# Editing an antibody Fv against a Bacteroidota DUF7683 domain-containing protein

Target, the DUF7683 domain-containing protein: METEVQRLISWFDKETDSLISEYNIEVLISLDELKTIFDPYPDDPLMYMVYDISPEIGVSLNKYFPFSFDFEKYSYQLDCFTAGT

Starting Fv, numbered sequentially along each chain: VH: DVQLQESGPSLVKPSQTLSLTCSVTGDSITKRYWSWIRKFPGNRLEYMGYVAPDGKAKYNPSLKSRISITRDTSKNQYYLDLNSVTTEDTATYYCANINFDYWGQGTLVTVSA VL: DIVLTQSPATLSVTPGNSVSLSCRASQSIRGRLHWYQQKSHESPRLLIKAASILESGIPSRFSGSGSGTDFTLSINSVETEDFGMYFCQQYFTRRRTFGGGTKLEIK

Predicted complex (target, then binder):
């Protein structure tokens, strides 16, 4: 049975490794669309694991929603957690 | 299928450098973060550090002056060097893609005179 | 660094009984916590992703709950194969940290 999750972009300061912020993208892009952009492992068919966002992946994501990446200062990842409960 | 395998010596003398190799198959080493973790006698786990997709490494501050994590993208391998070891560095060493739960089998390294 | 405090350090249980293992974070980690099992002479095995998502192939007697700072791993009807070490691990920061572990042993 699928667990209800919220997916987001999280980014970290490259110098300190500290989390800077997160941006919920659940309503902006579907799982099927995420699968075409990311190369998920076969054993993670619902993309519950963390996936790094490269500059190339960032360009692909920007086809679905605007987002200002700064890969010189930050590292970015696709992340998820359970919604609410 | 992603697989990781550690290789290197099982015995290192004090004051020498412990050097380990992690061979990765089933994924490109340039796409992910790759880490080293060790388990001490008594079962305590310590995260040692990682190498990022851009080749930059970051380390546990407790090891900062002694540790180096590097990679060779043509061989799809990454490496651990731990300098000036003591008997307190005796542990089972694992390479891992911690974010995706892929671990090597682990290799026991004993530091003994 | 984010400190993860696991309790109890050792939990003795008779097979068939249920147990709960605690992991408390020194600051909110917003559900970014994995649970691992490590049996003697084995590599760690992922049990629970993102605080509550059961990994494929893990028996349904395992479950995870919690958010923020307080997290629980529950095992309904412990089986003899379940004895070993259990670790929580946060991925809220790039420098991952582990809890000290809980040893689950036969009573």
């Amino acid at each position: 049975m699928e667990t209800e999750v919220q997916r987001l972009i999280s980014w970290f300061d490259k110098e300190t490794d500290s989390l800077i912020s997160e941006y919920n993208i659940e309503v902006l892009i579907s799982l099927d669309e995420l699968k075409t952009i990311f190369d998920p492992y076969p054993d993670d068919p619902l993309m519950y694991m963390v996936y790094d966002i490269s500059p190339e992946i960032g360009v692909s994501l920007n086809k679905y929603f605007p987002f200002s990446f700064d890969f010189e200062k930050y590292s970015y990842q696709l992340d998820c957690f359970t919604a609410g409960t | 299928d992603v697989q990781l395998q550690e290789s290197g010596p099982s015995l290192v003398k004090p004051s020498q450098t412990l050097s380990l190799t992690c061979s990765v198959t089933g994924d490109s080493i340039t796409k992910r973060y790759w880490s080293w973790i060790r388990k001490f006698p008594g079962n305590r786990l310590e995260y040692m550090g990682y190498v990022a997709p851009d080749g930059k490494a970051k380390y546990n501050p407790s090891l900062k002056s002694r540790i180096s994590i590097t990679r060779d993208t043509s061989k799809n391998q990454y490496y651990l060097d731990l300098n000036s070891v003591t008997t307190e560095d005796t542990a089972t060493y694992y390479c891992a893609n911690i974010n995706f739960d892929y671990w090597g089998q682990g290799t026991l390294v004993t530091v003994s005179a | 660094d984010i400190v993860l405090t696991q309790s109890p350090a050792t939990l003795s249980v008779t097979p068939g009984n249920s147990v709960s293992l605690s992991c408390r974070a020194s600051q909110s980690i917003r559900g970014r916590l994995h649970w691992y099992q490590q049996k003697s002479h084995e590599s760690p095995r992922l049990l629970i992703k993102a605080a509550s998502i059961l990994e494929s192939g893990i028996p349904s007697r395992f479950s995870g709950s919690g958010s923020g700072t307080d997290f629980t791993l529950s095992i309904n009807s412990v089986e003899t194969e379940d004895f070993g070490m259990y670790f929580c691990q946060q991925y809220f920061t790039r420098r991952r940290t582990f809890g000290g572990g809980t040893k689950l042993e036969i009573k």

All structures and binding outcomes here were computed, and none was measured.

## Mutant 1

Heavy-chain P53L/N99S with light-chain E55M/Y91F improved predicted binding over the starting design, making this mutant the incumbent. The start could not be placed reliably on the target. Now heavy-chain Leu53 lay against target Ser54, and heavy-chain Ser99 against target Val50. Light-chain Met55 met target Tyr48 and Met49, while light-chain Phe91 met target Phe81. Less polar side chains plausibly suited these last two hydrophobic sites, though no edit could be credited alone.

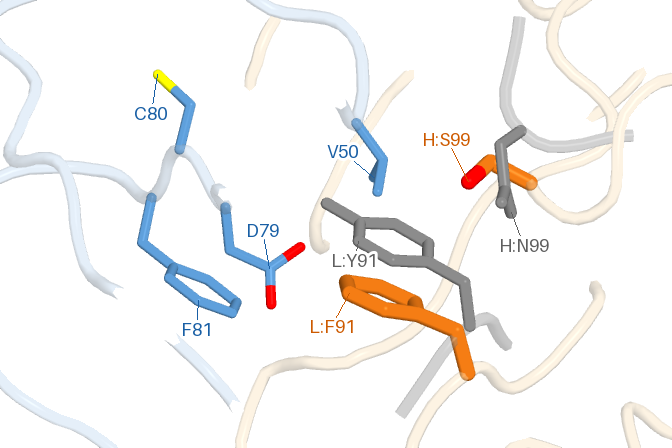
Light-chain Y91F and heavy-chain N99S near target Val50 and Phe81, with old side chains gray, new ones orange and target residues blue. Throughout, dashed lines are the polar contacts of just the one model drawn; only those that persist from model to model count as bonds in the text.

## Mutant 2

Predicted binding was stronger with heavy-chain N97S and light-chain G31R, and both were carried forward. In CDR-L1, Gly31 had only grazed target Phe81, whereas Arg31 lay against it and hydrogen-bonded to target Thr82, including its backbone. Heavy-chain Ser97 gave up a faint contact with target Tyr41. The arginine's reach seemed the likelier benefit, although heavy-chain Tyr50 also gained a hydrogen bond to target Asp17.

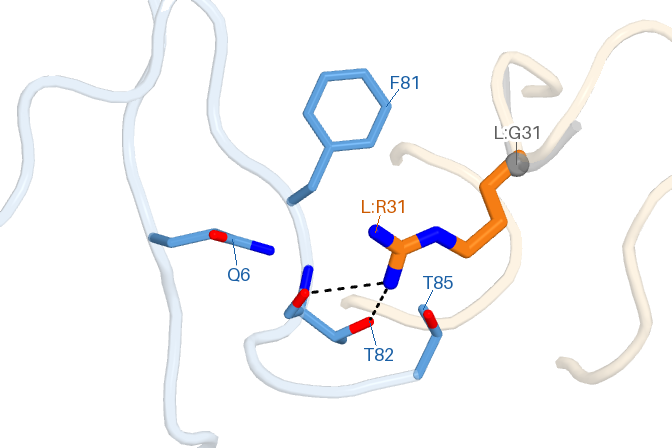
Light-chain G31R near target Phe81 and Thr82.

## Mutant 3

Heavy-chain R32D/Y50V was predicted to diminish binding sharply, and the incumbent stayed. No reliable complex emerged. In CDR-H1, Arg32 had rested on target Tyr41 and hydrogen-bonded to it, while CDR-H2 Tyr50 had bonded to target Asp17. Valine cannot make that side-chain bond, and a short, negative aspartate probably made a poor substitute for arginine on this acidic target.

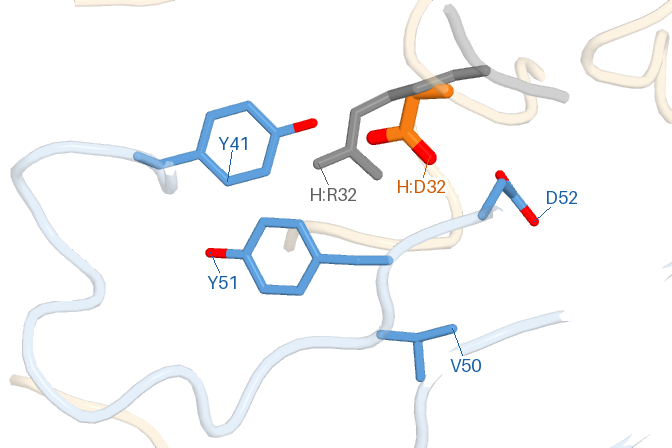
Heavy-chain R32D, laid onto the earlier design's pose, near target Tyr41 and Asp52.

## Mutant 4

With heavy-chain D101E and light-chain I53M, predicted binding was essentially unchanged, so neither was kept. In CDR-L2, Met53 covered the same target residues as isoleucine had: Tyr48, Cys80, Phe81 and Thr82. That patch apparently accepted another sizeable hydrophobic side chain. Heavy-chain Glu101 retained contact with target Met49 and added a hydrogen bond to the target's Val50 backbone, without net benefit.

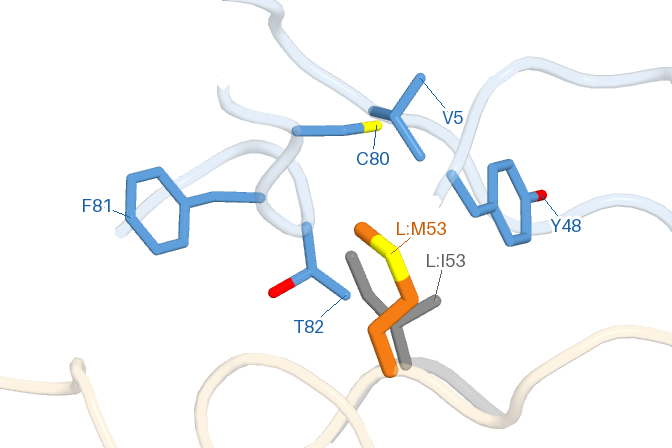
Light-chain I53M near target Tyr48, Cys80, Phe81 and Thr82.

## Mutant 5

Heavy-chain Y33S/L53I/S99P plus light-chain R94H reduced predicted binding and was set aside. In CDR-L3, Arg94 had formed a salt bridge with target Asp52 and hydrogen bonds to target Ser75 and Gln77. Histidine, shorter and mostly neutral, lost these while keeping contact with target Phe12 and Asp17. Heavy-chain Ser33 hydrogen-bonded to target Asp52 but lacked the tyrosine's packing there and at target Ser75. Either loss could have mattered; heavy-chain Ile53 and Pro99 kept their predecessors' partners.

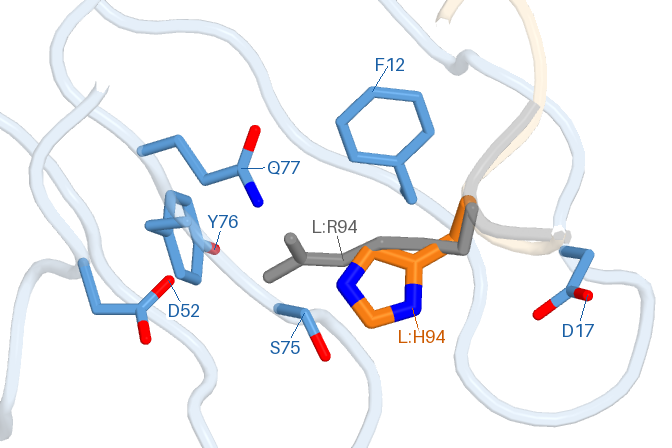
Light-chain R94H near target Asp52, Ser75 and Gln77.

## Mutant 6

Predicted binding was much weaker after heavy-chain L53R/D101W, leaving the incumbent in place. Unlike leucine, Arg53 in CDR-H2 found no lasting partner on the target. Trp101 in CDR-H3 kept target Met49 and added a hydrogen bond to target Asp43, but heavy-chain Tyr33 lost its backbone bond to target Asp52. The bulkier residues may have displaced the heavy-chain loops.

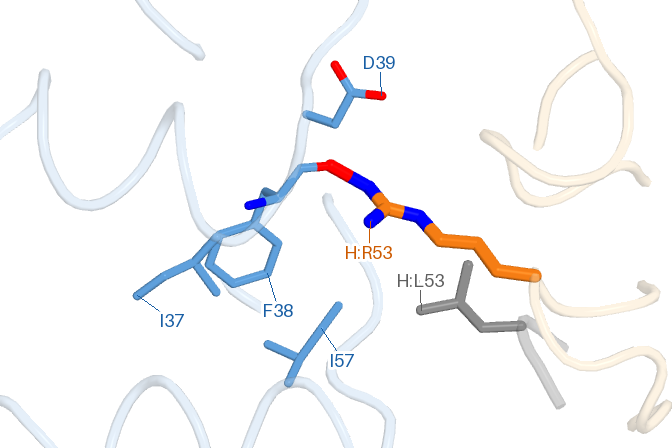
Heavy-chain L53R, with the old binder laid onto the new pose, near target Ile37, Phe38, Asp39 and Ile57.

## Mutant 7

Heavy-chain Y50L/Y102D with light-chain K49S/F92E left predicted binding about level and was not adopted. The heavy-chain edits removed hydrogen bonds to target Asp17 and Asp43, and light-chain Glu92 only brushed target Leu19, where phenylalanine had nestled. In the light-chain framework, Ser49 traded lysine's packing for a hydrogen bond to the target's Tyr48 backbone. The lost contacts were perhaps dispensable, or offset by gains such as light-chain Phe91 reaching target Val50.

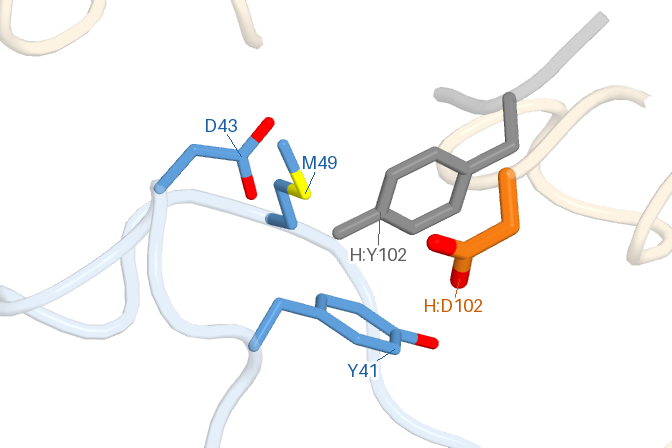
Heavy-chain Y102D near target Tyr41, Asp43 and Met49.

## Mutant 8

On its own, heavy-chain L53V weakened predicted binding, so leucine stayed. Leu53 had sat against target Ser54, which the shorter valine scarcely reached. This suggested that the position needed leucine's length and shape. Isoleucine and arginine had also appeared here in weaker mutants, albeit alongside other edits.

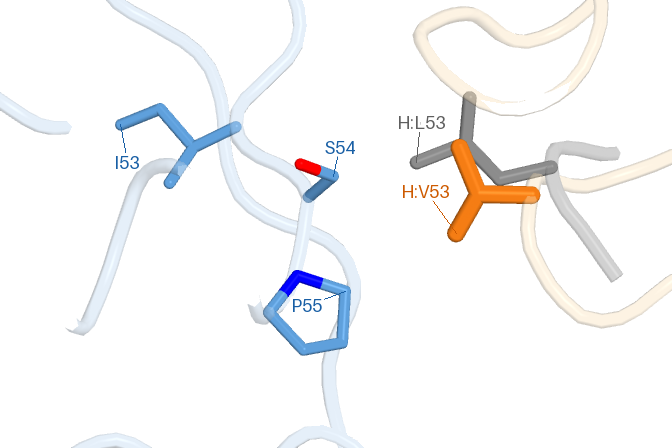
Heavy-chain L53V near target Ile53, Ser54 and Pro55.

## Mutant 9

Combining heavy-chain R32T with light-chain A50I greatly reduced predicted binding, and the incumbent held. The Fv no longer had a dependable placement. Threonine was probably too short to reproduce arginine's contacts with target Tyr41. In CDR-L2, Ala50 had already touched target Phe81, so isoleucine may have crowded it.

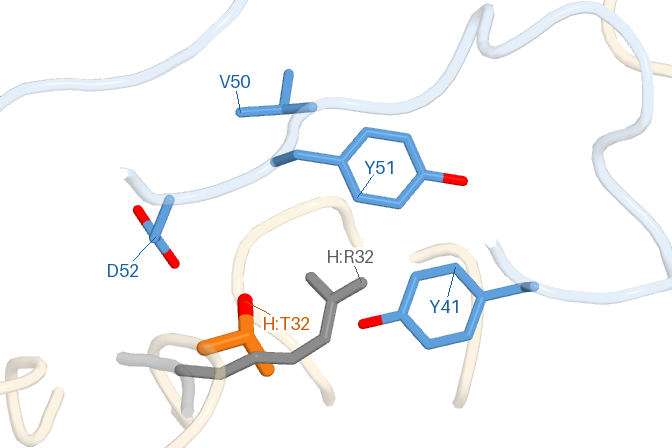
Heavy-chain R32T, laid onto the earlier design's pose, near target Tyr41 and Val50.

## Mutant 10

Heavy-chain Y33K/S99Y/Y102Q together with light-chain A50Y gave far weaker predicted binding and was discarded. With the complex too uncertain to interpret, only the old contacts offered clues. Heavy-chain Tyr33 had leaned on target Asp52 and Ser75, and heavy-chain Tyr102 on target Tyr41 and Met49. Besides removing those rings, the mutant put large ones where small residues had met target Val50 and Phe81, possibly causing clashes.

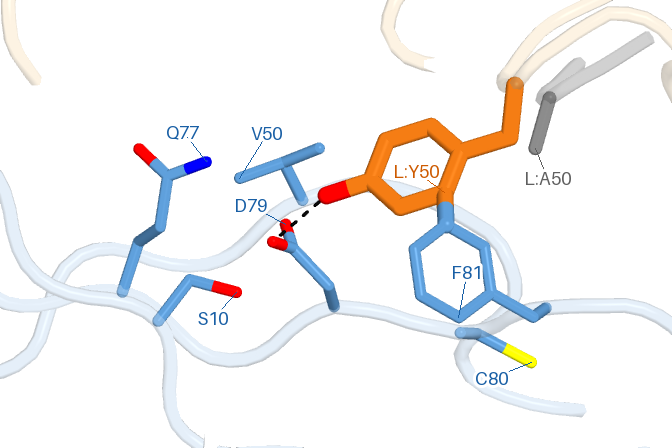
Light-chain A50Y near target Val50, Cys80 and Phe81.

## Mutant 11

Predicted binding fell steeply with heavy-chain K58R and light-chain F91I, so both were dropped. In CDR-H2, Arg58 preserved lysine's salt bridge with target Asp17 and its bonds to the target's Lys14 and Glu15 backbone, losing only packing against Asp17. In CDR-L3, Ile91 lost target Phe81 and just skimmed target Phe12. Losing that aromatic pairing seemed the likelier cause, though the edits were not separated.

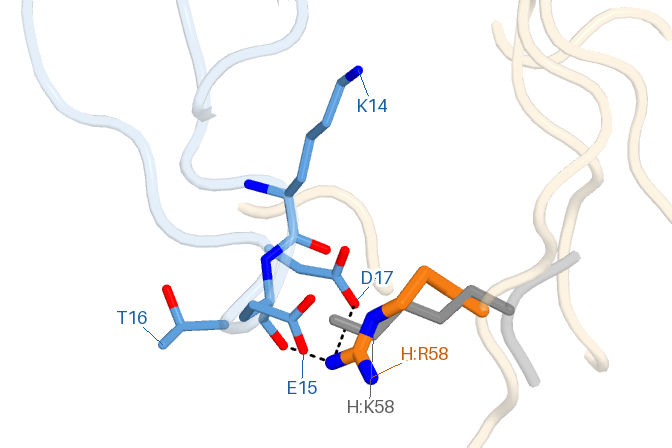
Heavy-chain K58R near target Lys14, Glu15 and Asp17.

## Mutant 12

Heavy-chain R32S/S99N with light-chain I53V/M55I was predicted to diminish binding and did not replace the incumbent. Heavy-chain Ser32 lost target Tyr41. Light-chain Val53 no longer covered target Cys80 or Thr82, light-chain Ile55 lost target Tyr48, and light-chain Phe91 separated from target Phe81. This thinner packing apparently outweighed the gains, which included a hydrogen bond from heavy-chain Asn99 to target Asp52.

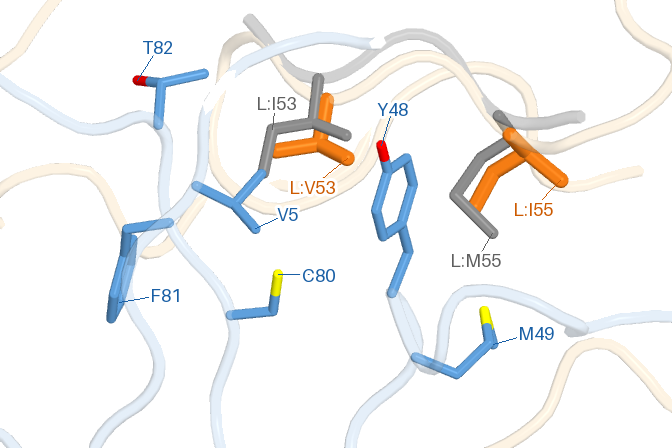
Light-chain I53V/M55I near target Tyr48, Met49, Cys80 and Thr82.

## Mutant 13

Light-chain F92N/R94Y made predicted binding weaker, and the incumbent remained. Tyr94 lay against target Phe12, Ser75 and Gln77, but offered target Asp52 only a hydrogen bond in place of a salt bridge. Asn92 loosened contact with target Leu19, and heavy-chain Lys58 lost its salt bridge with target Asp17. Since mutant 7 had tolerated a polar residue at light-chain position 92, the missing positive charge was the stronger suspect.

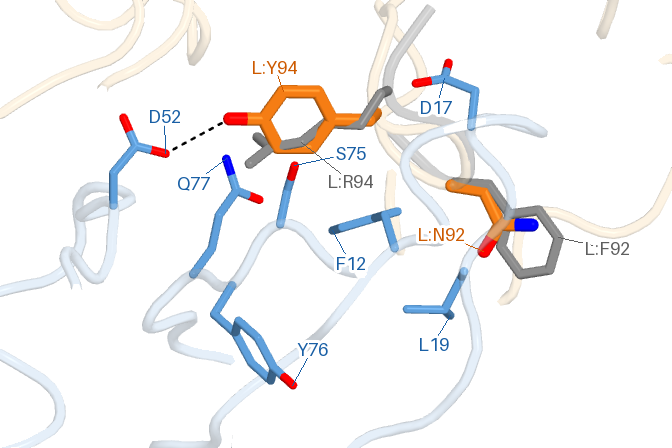
Light-chain F92N/R94Y near target Phe12, Leu19 and Asp52.

## Mutant 14

After light-chain R32A/I53S, predicted binding was drastically reduced, and neither edit was retained. No trustworthy arrangement was found. In CDR-L1, Arg32 had formed salt bridges with target Glu22 and Asp79, hydrogen-bonded to target Ser10, and rested against target Leu19 and Phe81. Alanine lacks both the charge and the reach for this. Serine also probably left exposed the hydrophobic patch that Ile53 had covered.

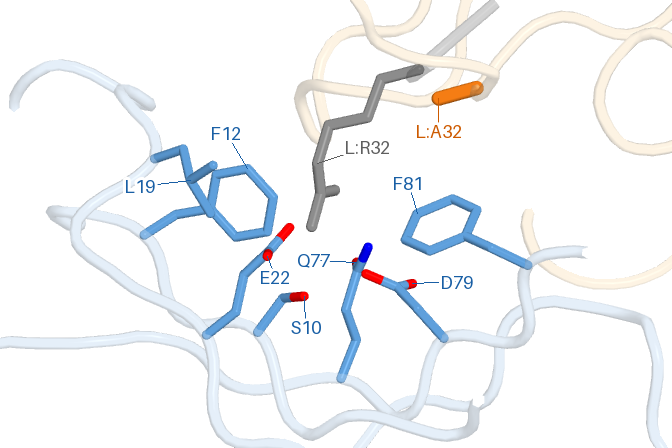
Light-chain R32A near target Ser10, Glu22, Asp79 and Phe81.

## Mutant 15

Light-chain K49V/S52N was predicted to boost binding greatly and became the incumbent. Framework Val49 kept target Tyr48 while releasing target Cys80, perhaps sparing the cost of burying lysine's charge. In CDR-L2, Ser52 had hardly reached target Thr82, but the longer Asn52 lay against it and formed a hydrogen bond. Light-chain Leu46 and Ser56 also gained contact with target Met49 and Pro45, respectively. A closer overall fit seemed likely, with the credit undivided.

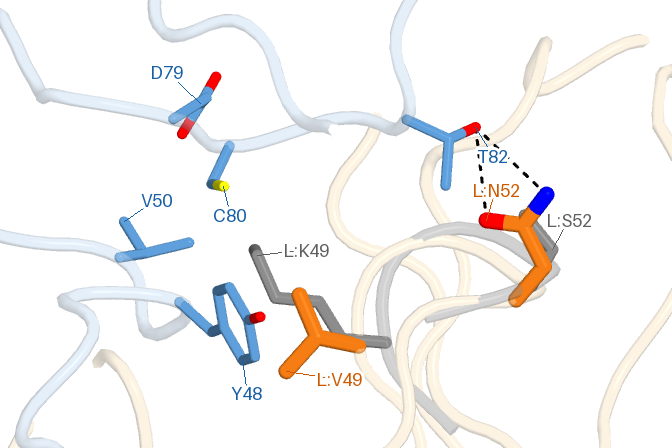
Light-chain K49V/S52N near target Tyr48, Cys80 and Thr82.

## Mutant 16

Heavy-chain F100A alone improved predicted binding and was carried forward. In CDR-H3, phenylalanine had made no persistent contact with the target, yet the smaller alanine touched target Tyr41. Removing the ring may have let the loop settle closer. Light-chain Arg95 also gained a backbone hydrogen bond to target Asp17.

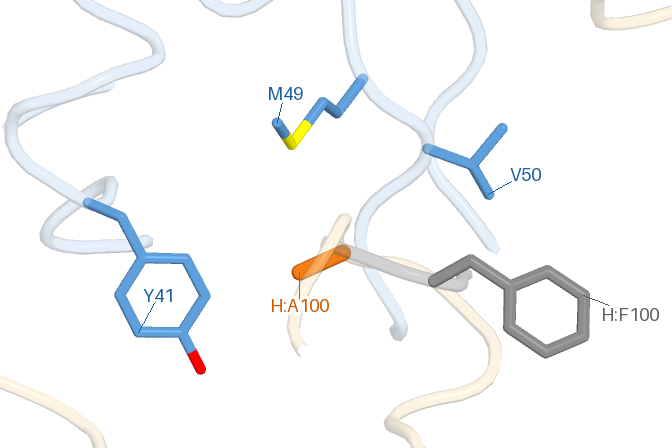
Heavy-chain F100A, with the old binder laid onto the new pose, near target Tyr41, Met49 and Val50.

## Mutant 17

Predicted binding was effectively unchanged by heavy-chain K58Y/Y102W, so the incumbent stood. By now, Lys58 held only the target's Glu15 backbone, and tyrosine exchanged that hydrogen bond for a glancing contact with target Lys14. Trp102 met target Tyr41 just as tyrosine had. Both positions appeared tolerant in this background.

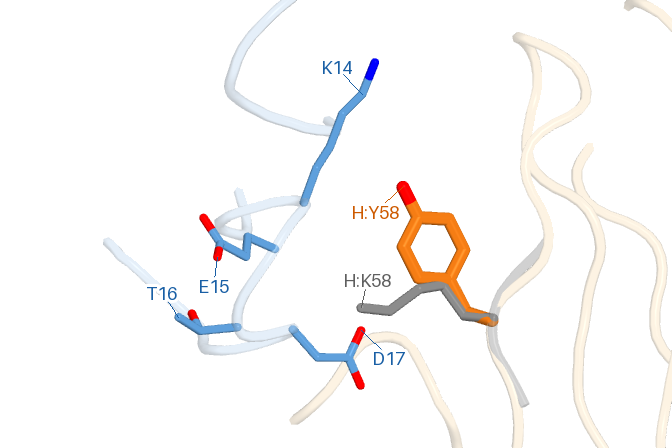
Heavy-chain K58Y near target Lys14, Glu15 and Asp17.

## Mutant 18

Light-chain V49T/S56R/F92V/R94G made predicted binding much weaker and was rejected. Thr49 and Arg56 kept their predecessors' partners, while Val92 shifted from target Leu19 to Phe12. Gly94 surrendered nearly all of arginine's contacts, and light-chain Phe91 lost target Phe81. Light-chain Arg95 and Arg96 formed new salt bridges with target Asp17 and Asp52, respectively, but these apparently could not compensate.

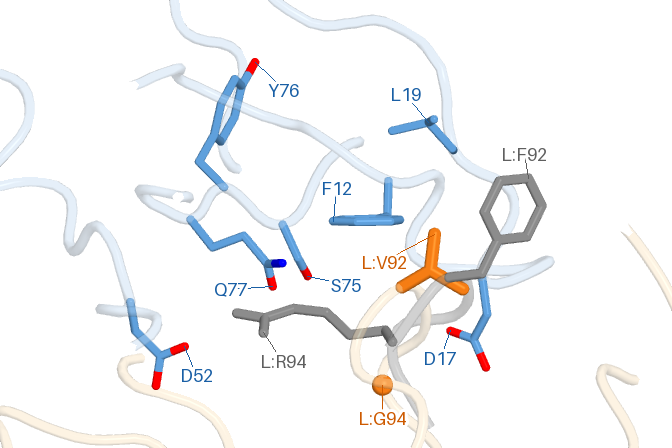
Light-chain F92V/R94G near target Phe12, Asp17, Asp52 and Gln77.

## The final design and what the target wants

Mutant 16 was the best overall, with a confidently modelled interface and far stronger predicted binding than the start. It carried heavy-chain P53L/N97S/N99S/F100A and light-chain G31R/K49V/S52N/E55M/Y91F.

Final sequence: VH: DVQLQESGPSLVKPSQTLSLTCSVTGDSITKRYWSWIRKFPGNRLEYMGYVALDGKAKYNPSLKSRISITRDTSKNQYYLDLNSVTTEDTATYYCASISADYWGQGTLVTVSA VL: DIVLTQSPATLSVTPGNSVSLSCRASQSIRRRLHWYQQKSHESPRLLIVAANILMSGIPSRFSGSGSGTDFTLSINSVETEDFGMYFCQQFFTRRRTFGGGTKLEIK

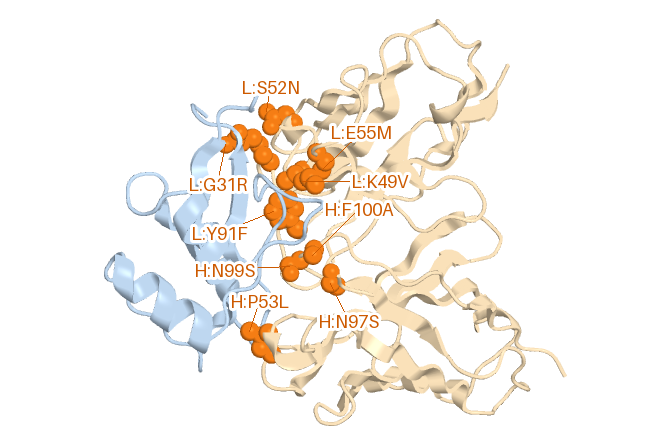
The final complex, with the target pale blue, the binder pale orange and side chains that differ from the start as orange spheres.

The predictions favored arginines that combined packing with polar bonds: light-chain Arg32 at target Glu22 and Asp79, light-chain Arg94 at target Asp52, light-chain Arg31 at target Phe81 and Thr82, and heavy-chain Arg32 at target Tyr41.

Around target Tyr48, Met49 and Phe81, they favored a hydrophobic light-chain surface of Val49, Ala50, Ile53 or Met53, Met55 and aromatic Phe91, with Asn52 hydrogen-bonding to target Thr82 alongside. On the heavy chain, they favored Tyr33 against target Asp52, Leu53 against target Ser54, and small residues at 99 and 100. Heavy-chain positions 50, 58 and 102 looked more permissive.

The predictions argued against replacing light-chain Arg32 or Arg94 or heavy-chain Arg32, shortening either chain's residue 53, enlarging light-chain Ala50, or losing the ring of light-chain Phe91. Only the preferences for heavy-chain Leu53 over valine and Ala100 over phenylalanine came from single edits; the rest were inferred from combinations.